# Mutating an antibody Fv against a bacterial PepSY domain-containing protein

Target, a bacterial PepSY domain-containing protein (possibly one domain of it): MPLARTSALAFALAVSAGPALAQMACLSPAERRSAIADGQAIPLSQAQRALRAEHRGEVINARLCRAGNQLVYLLTVVARHGKVVRVRIDATNGQIVQVR

Starting Fv, heavy chain (HC) and light chain (LC), each numbered sequentially: VH: DVQLQESGPGLVKPSQSLSLTCSVTGYSRNKYFLRNWIRQFPGNKLEWMGYIVSEGETYYNPSLKNRVSITRDTSKNQFFLKLNSVTAEDTARYYCTRVYRNVMYWGQGTLVTVSA VL: DIVMTQSQKFMSTSVGDRVSITCKASQNIGYSLAWYQQKPGQSPKLLIYSASNRYTGVPDRFTGSGSGTDFTLTINNMKSEDLADYFCQQGSAVPQTFGAGTKLELK

In silico complex, binder last:
Amino acid sequence: MPLARTSALAFALAVSAGPALAQMACLSPAERRSAIADGQAIPLSQAQRALRAEHRGEVINARLCRAGNQLVYLLTVVARHGKVVRVRIDATNGQIVQVR
Amino acid sequence: DVQLQESGPGLVKPSQSLSLTCSVTGYSRNKYFLRNWIRQFPGNKLEWMGYIVSEGETYYNPSLKNRVSITRDTSKNQFFLKLNSVTAEDTARYYCTRVYRNVMYWGQGTLVTVSA
Amino acid sequence: DIVMTQSQKFMSTSVGDRVSITCKASQNIGYSLAWYQQKPGQSPKLLIYSASNRYTGVPDRFTGSGSGTDFTLTINNMKSEDLADYFCQQGSAVPQTFGAGTKLELK
Repeated sequence: MPLARTSALAFALAVSAGPALAQMACLSPAERRSAIADGQAIPLSQAQRALRAEHRGEVINARLCRAGNQLVYLLTVVARHGKVVRVRIDATNGQIVQVR
Repeated sequence: DVQLQESGPGLVKPSQSLSLTCSVTGYSRNKYFLRNWIRQFPGNKLEWMGYIVSEGETYYNPSLKNRVSITRDTSKNQFFLKLNSVTAEDTARYYCTRVYRNVMYWGQGTLVTVSA
Repeated sequence: DIVMTQSQKFMSTSVGDRVSITCKASQNIGYSLAWYQQKPGQSPKLLIYSASNRYTGVPDRFTGSGSGTDFTLTINNMKSEDLADYFCQQGSAVPQTFGAGTKLELK
């Protein structure tokens, strides 16, 4: 019988990016302090300097997470006019990896 | 200087489990690093199999369909790979690696052949 | 999974040449890209991490460039010891993935 066709819908549901990217293991504040003391990550205050002129605003949330084999700071920044910007920063050197 | 060395049987029969040990030697005070297993097939294709983070959580390649487990013994500075239900398609050179500050350090690799 | 494509499987070159090996990611990986050199019977050796940072001891003639989806490893003044396979690897997401490799050969 049948047929078949069905495969047409898998595309719409299976590969939405959102939950799959949640495979980051984020560190607790105590783990973050230990990673900094171990030299795995630079202090958050140093990483924030990379946000200077291009993404000025208030950092309302900051987490240290592992994305793949990379340790990153994930920052949520509220700009002056209320726009929310999410920034991924390489935790070893402060380089901005991604902005959205 | 830290060195990684794989050890274990070089020949495994189909349907059995492949078990490997990575022994880490040399001086290191660091405790926050990733411990990975990566394999290289005939024809040079590289496949990441999984890693275990310093807190003990594990992450595996879905392509291995839950056949893989990675564990560690921090008192002996070792970590381990177990791959269940092997077939000839699992014949490869197996590497243990560690990642610290975006840099991956590789062991020598050990060839594992799956054959009757 | 993030697919890493090295479109050139083989490249013919001569000593002294400038060689460029490309790698393309199927989605934006920022700077989370490493380059490895591998010779027969050896493990991969790290050349470049984070797209452009040379690993300790790697000669200046190796440079990495690019971000996002398009990356290049450049070898200036190619030497005979540079004949090897070259692989790119993304480290942005699990599963971590590798390019299929580019083999440098003498003309």

All structures and binding effects described here are computed, and none is measured.

## 1. HC Y100T

HC Tyr100, in CDR-H3, hydrogen-bonds to the backbone of target Asp38 and rests against Gln40. What happens with threonine in its place?

The variant badly underperforms the starting design in silico, and no reliable complex emerges. Threonine keeps a hydroxyl but probably lacks the reach and broad surface of the ring.

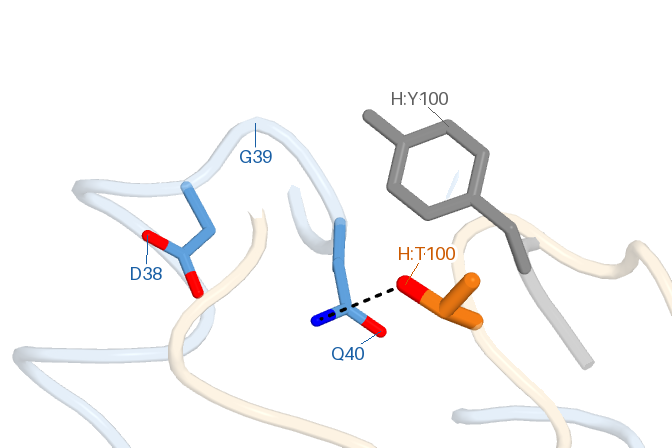
HC Y100T near target Asp38, Gly39 and Gln40, with the old side chain gray, the new one orange and target residues blue. In every panel, a dashed line is a polar contact in that particular model; only those that persist from model to model count as bonds in the text.

## 2. LC G30L

LC Gly30, in CDR-L1, only grazes target Val97. What does a leucine do here?

It outperforms the start in silico, and this variant becomes the working design. Leucine settles against Val97, plausibly burying greasy surface that glycine leaves open. The pose also shifts: HC Tyr32 and HC Arg101 gain backbone hydrogen bonds to target Asp38 and Gln40 respectively, while LC Tyr31 leaves target Gln95.

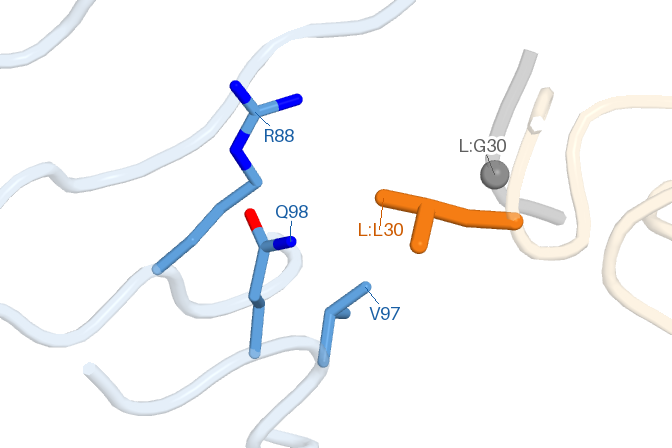
LC G30L beside target Arg88, Val97 and Gln98.

## 3. LC G91K

LC Gly91, in CDR-L3, makes a backbone-to-backbone hydrogen bond with target Asn69. How does lysine fare at this position?

In silico it underperforms the working design by a wide margin, with no dependable pose. Where two backbones meet so closely, there may be no room for a long, charged side chain.

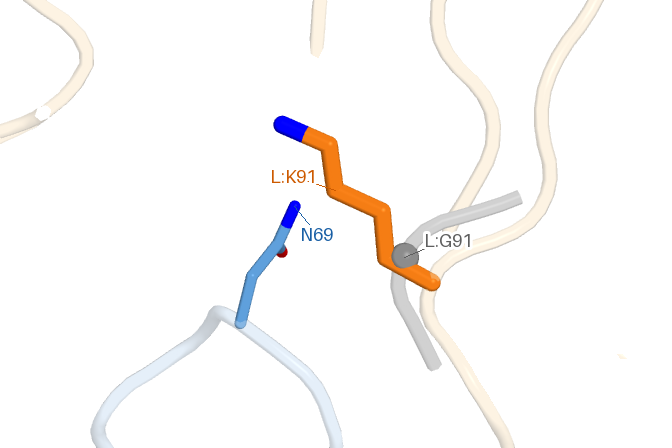
LC G91K, laid onto the earlier design's pose, with target Asn69.

## 4. HC L34M

HC Leu34, in CDR-H1, lies against target Arg66 and Asn69. What follows from exchanging it for methionine?

The mutation underperforms severely in silico, leaving the binding mode uncertain. Both residues are hydrophobic, so leucine's branched shape may be what fits here.

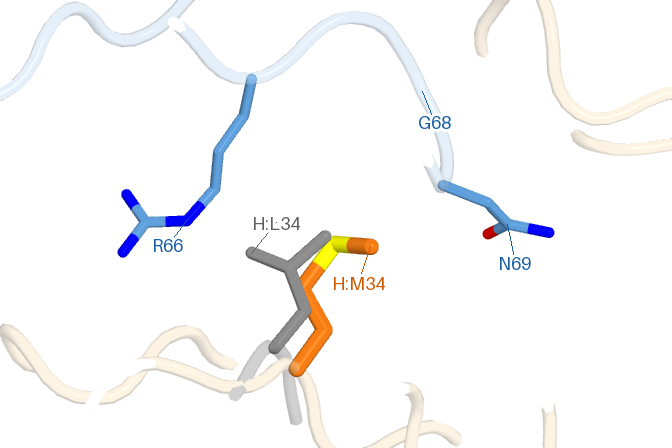
HC L34M with target Arg66, Gly68 and Asn69.

## 5. HC Y51K

From CDR-H2, HC Tyr51 hydrogen-bonds to the backbone of target Gly68. What if lysine takes over?

The result heavily underperforms in silico and yields no trustworthy complex. Lysine can donate a hydrogen bond, but it trades a rigid ring for a flexible chain and would probably bring positive charge near target Arg66.

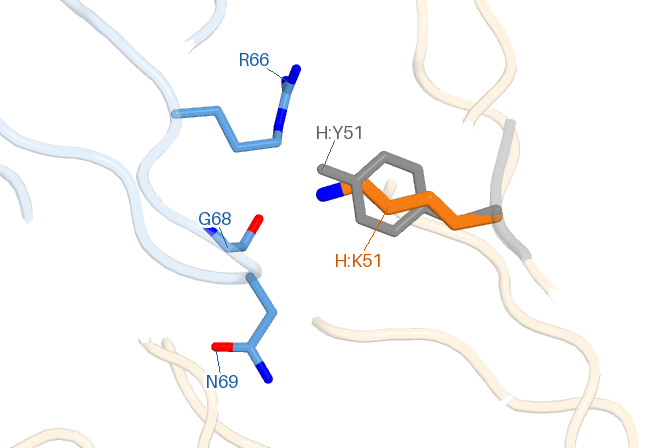
HC Y51K, laid onto the earlier design's pose, near target Arg66, Gly68 and Asn69.

## 6. HC K31L + HC R101S + HC N102R

HC Lys31 brushes target Asp38. HC Arg101 hydrogen-bonds to the backbones of target Gly39 and Thr92 and, through its own backbone, to Gln40. HC Asn102 touches target Gln70 and hydrogen-bonds to Asp90. What comes of changing all three?

Together they greatly underperform in silico, and the Fv finds no convincing placement. Serine seems too short to replace arginine's bonds, though no single mutation can be blamed.

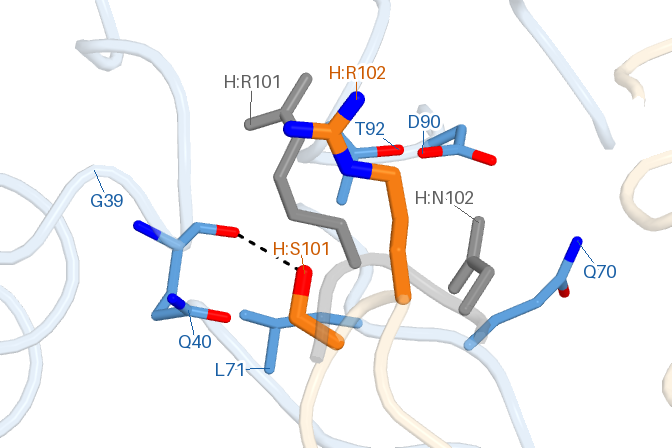
HC R101S + HC N102R among target Gly39, Gln40, Gln70, Asp90 and Thr92.

## 7. LC L30F

LC Leu30 sits against target Val97. How does phenylalanine compare?

It roughly matches the working design in silico, so leucine stays. The ring covers target Arg88 and Gln98 as well as Val97, yet the wider contact brings no evident gain. Either large hydrophobe seems to serve.

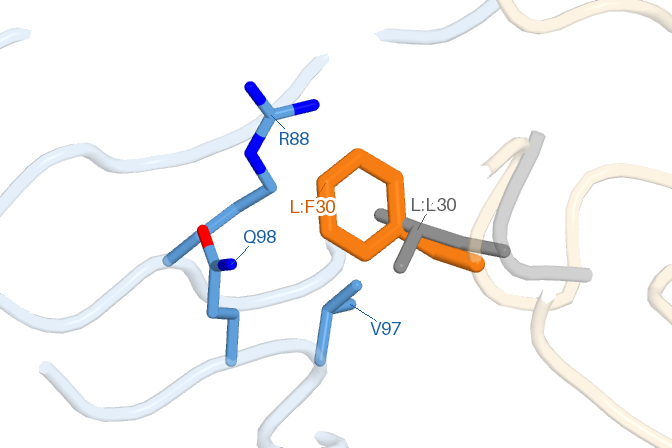
LC L30F against target Arg88, Val97 and Gln98.

## 8. HC Y60D

HC Tyr60, in CDR-H2, has no lasting contact with the target. What is the effect of aspartate there?

A large one: the variant underperforms in silico and has no credible pose. Target contacts do not explain this, though the tyrosine may support the antibody's own fold.

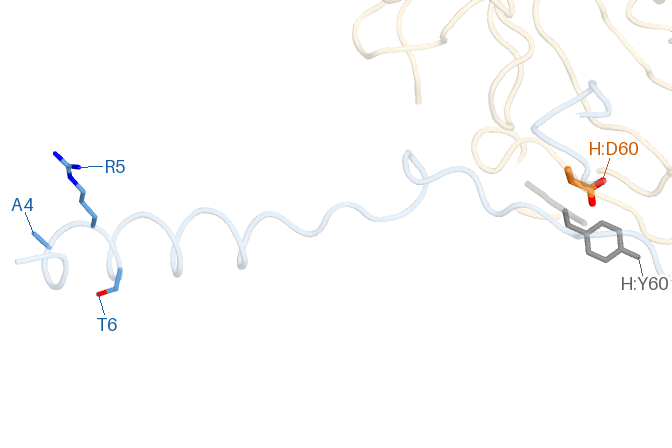
HC Y60D shown with target Ala4, Arg5 and Thr6.

## 9. HC Y59W + HC N102Y + LC S32P

HC Tyr59 skims target Ala25, HC Asn102 touches target Gln70 and bonds to Asp90, and LC Ser32 hydrogen-bonds to target Gln70. How do two larger rings and a proline work out?

This combination underperforms drastically in silico, without a well-defined complex. Crowding or lost hydrogen bonds around target Gln70 and Asp90 could be responsible, but the mutations cannot be judged separately.

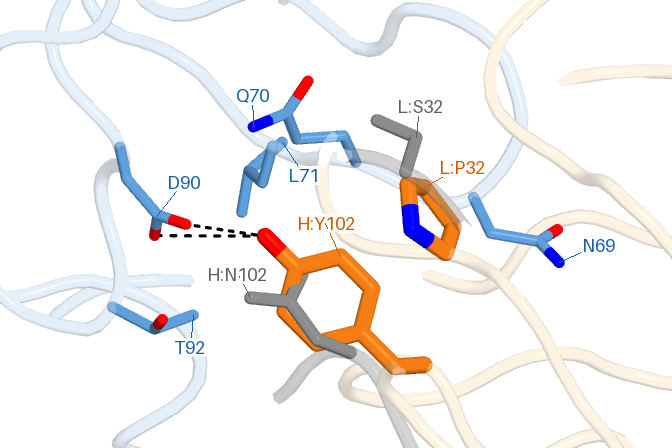
HC N102Y + LC S32P near target Asn69, Gln70, Asp90 and Thr92.

## 10. HC Y32F

HC Tyr32, in CDR-H1, nestles among target Leu27, Ala35, Asp38 and Gln40. Its backbone bonds to Asp38 and its hydroxyl to Arg66. What happens without the hydroxyl?

The variant performs about level with the working design in silico and is not adopted. Phenylalanine keeps the packing and the Asp38 bond, loses the Arg66 bond, and adds a backbone bond to Gln40. The hydroxyl appears dispensable.

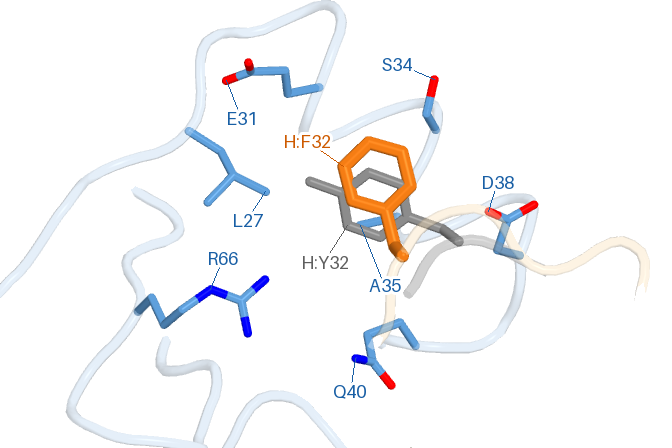
HC Y32F amid target Leu27, Ala35, Asp38, Gln40 and Arg66.

## 11. HC E57F

HC Glu57, in CDR-H2, makes no persistent contact with the target. What does phenylalanine bring?

It sharply underperforms in silico, and the docking becomes unreliable. The contacts offer no explanation.

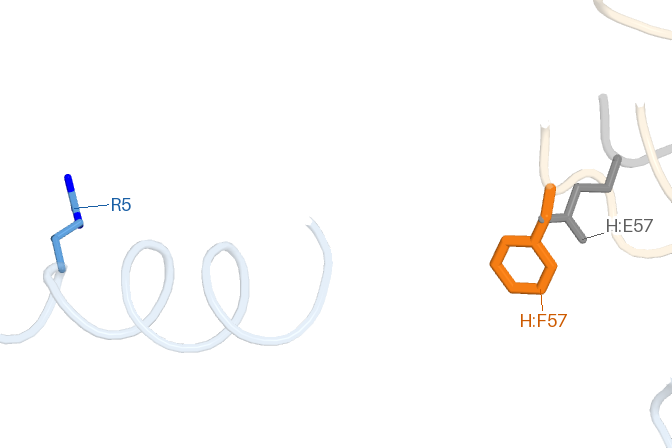
HC E57F shown with target Arg5.

## 12. HC L34N

HC Leu34 still rests on target Arg66 and Asn69. How does asparagine, similar in shape but polar, compare?

Asparagine also underperforms by a long way in silico, giving no firm pose. Read alongside methionine, this suggests that the site wants both leucine's shape and its nonpolar character.

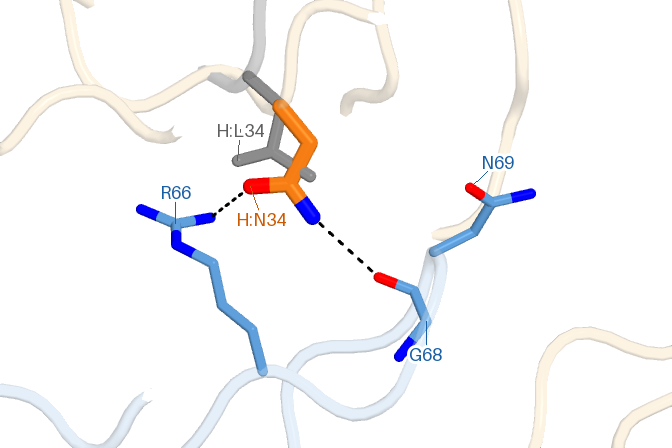
HC L34N with target Arg66, Gly68 and Asn69.

## 13. HC Y59I

HC Tyr59, in CDR-H2, makes only glancing contact with target Ala25. What if it becomes isoleucine?

In silico the variant underperforms dramatically, and its placement is unresolved. So faint a contact hardly accounts for that. Tyrosine may help shape the binding surface in a way isoleucine cannot.

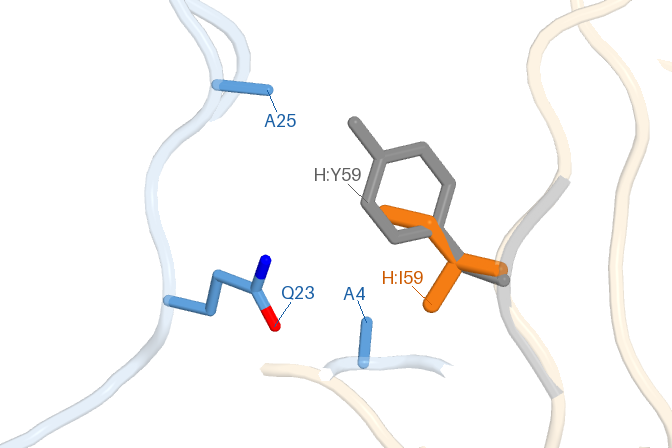
HC Y59I, laid onto the earlier design's pose, with target Ala4, Gln23 and Ala25.

## 14. HC Y32M + LC S32A + LC S92E

HC Tyr32 packs among target Leu27, Ala35, Asp38 and Gln40, bonding to Asp38 and Arg66. LC Ser32 hydrogen-bonds to target Gln70, and LC Ser92 pairs its backbone with that of target Gly68. What do methionine, alanine and glutamate make of these sites?

The trio strongly outperforms in silico and becomes the working design. HC Met32 lies against target Ala35 and Gln40, with a backbone bond to Gln40, while HC Arg101 loses its own bond to that residue. LC Ala32 simply touches target Gln70. LC Glu92 keeps the backbone pairing and adds a salt bridge to target Arg88. That charge pair is an attractive explanation, but nothing isolates its contribution.

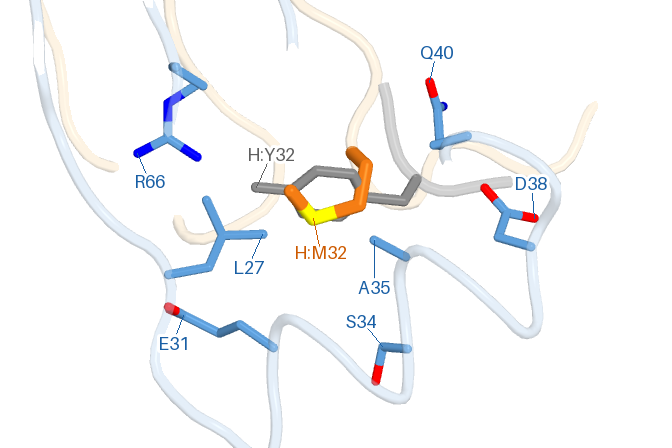
HC Y32M amid target Leu27, Ala35, Asp38, Gln40 and Arg66.

## 15. HC V53I + LC Y31N + LC V94F

HC Val53 presses on target Arg66, LC Tyr31 on target Val97, and LC Val94 just reaches target Gly68. How does the interface respond to these three mutations?

The variant underperforms in silico and is set aside. LC Phe94 now leans on Gly68 and LC Asn31 retains Val97, but HC Ile53 scarcely meets Arg66. HC Tyr51 also loses its bond to target Gly68, and HC Glu55 its packing on target Glu31. The added bulk may displace CDR-H2, although the individual effects are unknown.

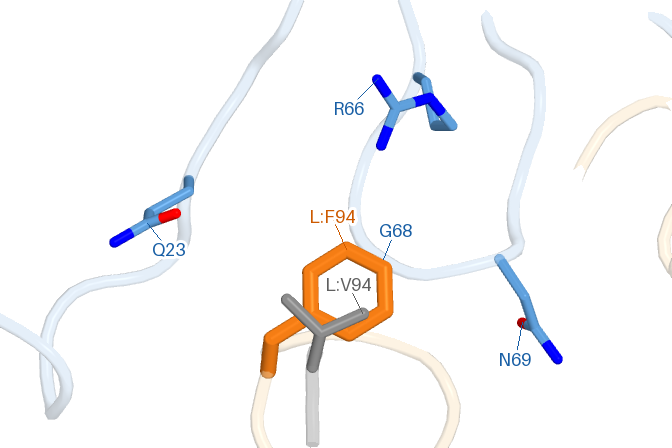
LC V94F near target Gln23, Arg66, Gly68 and Asn69.

## 16. LC Q96L

LC Gln96, in CDR-L3, lies against target Asn69. What does leucine do in its place?

This mutation outperforms the working design in silico and is carried forward. Leucine covers both target Gly68 and Asn69, while LC Ala32 loses touch with target Gln70. Glutamine shows no hydrogen bond to the target here, so a nonpolar side chain probably fills the space at a lower cost in shedding water.

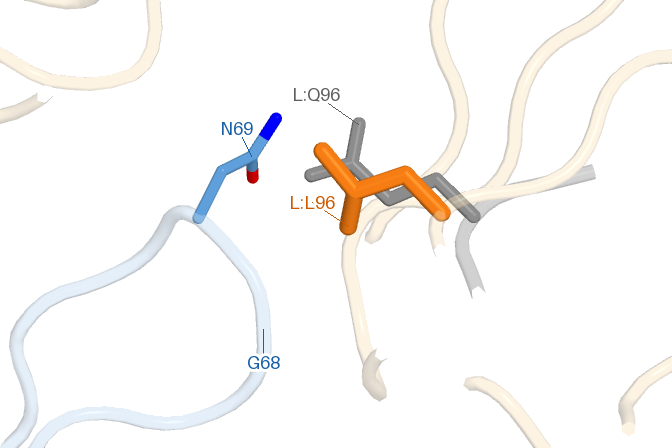
LC Q96L against target Gly68 and Asn69.

## 17. HC F33L + HC Y59F + HC N102P

In the working design, HC Phe33 contacts target Gln40, Arg66 and Leu71. HC Tyr59 now rests on target Arg66 and hydrogen-bonds to it, and HC Asn102 bonds to target Asp90. What results from leucine, phenylalanine and proline?

The set underperforms very substantially in silico. HC Leu33 and HC Phe59 hold no stable contact, and HC Pro102 merely grazes target Thr92. LC Tyr31 also loses its hydrogen bonds to target Gln70 and Asp90. HC Met32 gains packing on target Leu27, Ala35 and Gln40, which apparently cannot offset these combined losses.

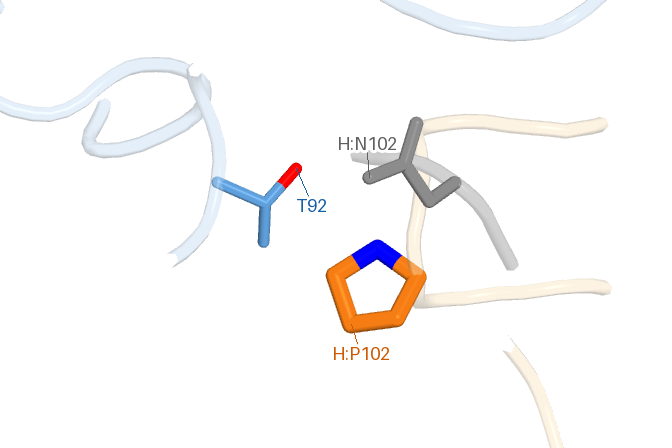
HC N102P with target Thr92, the old binder laid onto the new pose.

## 18. HC L34Q + HC E55N + LC P95F

HC Leu34 touches target Asn69, HC Glu55 sits against the like-charged target Glu31, and LC Pro95 has no regular target contact. What is the net effect of changing them together?

The variant underperforms in silico, so the working design stands. HC Asn55 replaces the repulsion with a hydrogen bond to Glu31, HC Gln34 still touches Asn69, and LC Phe95 remains clear of the target. The pose shifts, bringing HC Arg101 onto target Gln40 and HC Asn102 to target Gln70 and Leu71. However, HC Tyr51, HC Tyr59 and LC Tyr31 lose their hydrogen bonds to target Gly68, Arg66 and Gln70 respectively. Those losses may outweigh any relief at Glu31, and which mutation causes them is unclear.

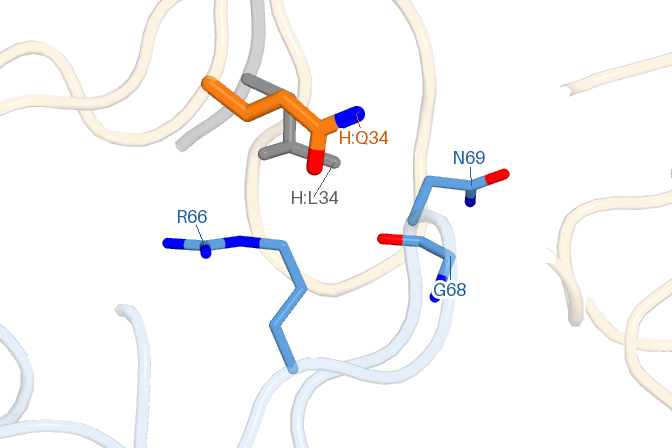
HC L34Q with target Arg66, Gly68 and Asn69.

## What does this target want from a binder?

The best design is the one from step 16, carrying HC Y32M + LC G30L + LC S32A + LC S92E + LC Q96L. It far outperforms the start in silico, and its interface is predicted with confidence.

Final sequence: VH: DVQLQESGPGLVKPSQSLSLTCSVTGYSRNKMFLRNWIRQFPGNKLEWMGYIVSEGETYYNPSLKNRVSITRDTSKNQFFLKLNSVTAEDTARYYCTRVYRNVMYWGQGTLVTVSA VL: DIVMTQSQKFMSTSVGDRVSITCKASQNILYALAWYQQKPGQSPKLLIYSASNRYTGVPDRFTGSGSGTDFTLTINNMKSEDLADYFCQQGEAVPLTFGAGTKLELK

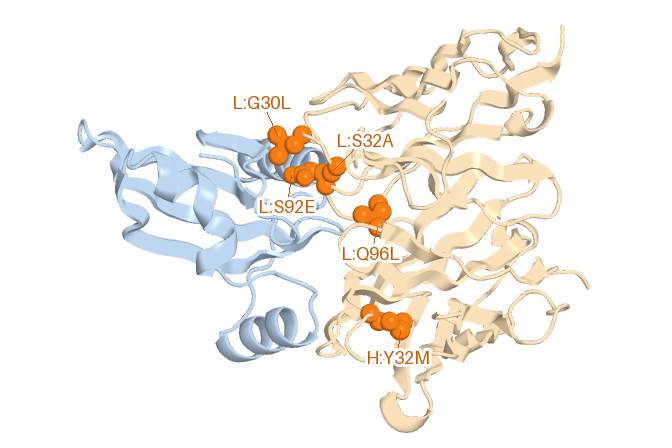
The final complex, with the target pale blue, the binder pale orange and side chains that differ from the start as orange spheres.

The predictions favor a close fit around the target's Gly68–Asn69 loop: backbone pairing from LC Gly91 and LC Glu92, and nonpolar cover from HC Leu34, HC Val99 and LC Leu96. Next to it, target Arg66 is met by HC Phe33, HC Val53 and the hydroxyls of HC Tyr51 and HC Tyr59.

They also favor long hydrogen-bonding side chains, HC Tyr100 and HC Arg101, for the backbone of target Asp38, Gly39 and Thr92, with HC Asn102 and LC Tyr31 bonding to target Asp90. Near target Arg88, Val97 and Gln98, a large hydrophobe at LC 30 is preferred to glycine. An acid at LC 92 complements Arg88, though its benefit is seen only in combination. HC 32 is comparatively tolerant.

The predictions argue against shortening HC Tyr100, putting lysine at LC 91 or HC 51, and replacing HC Leu34 even with a close relative. They also counsel caution at HC 57, 59 and 60, where mutations can be very costly even when the original residue makes little or no contact with the target.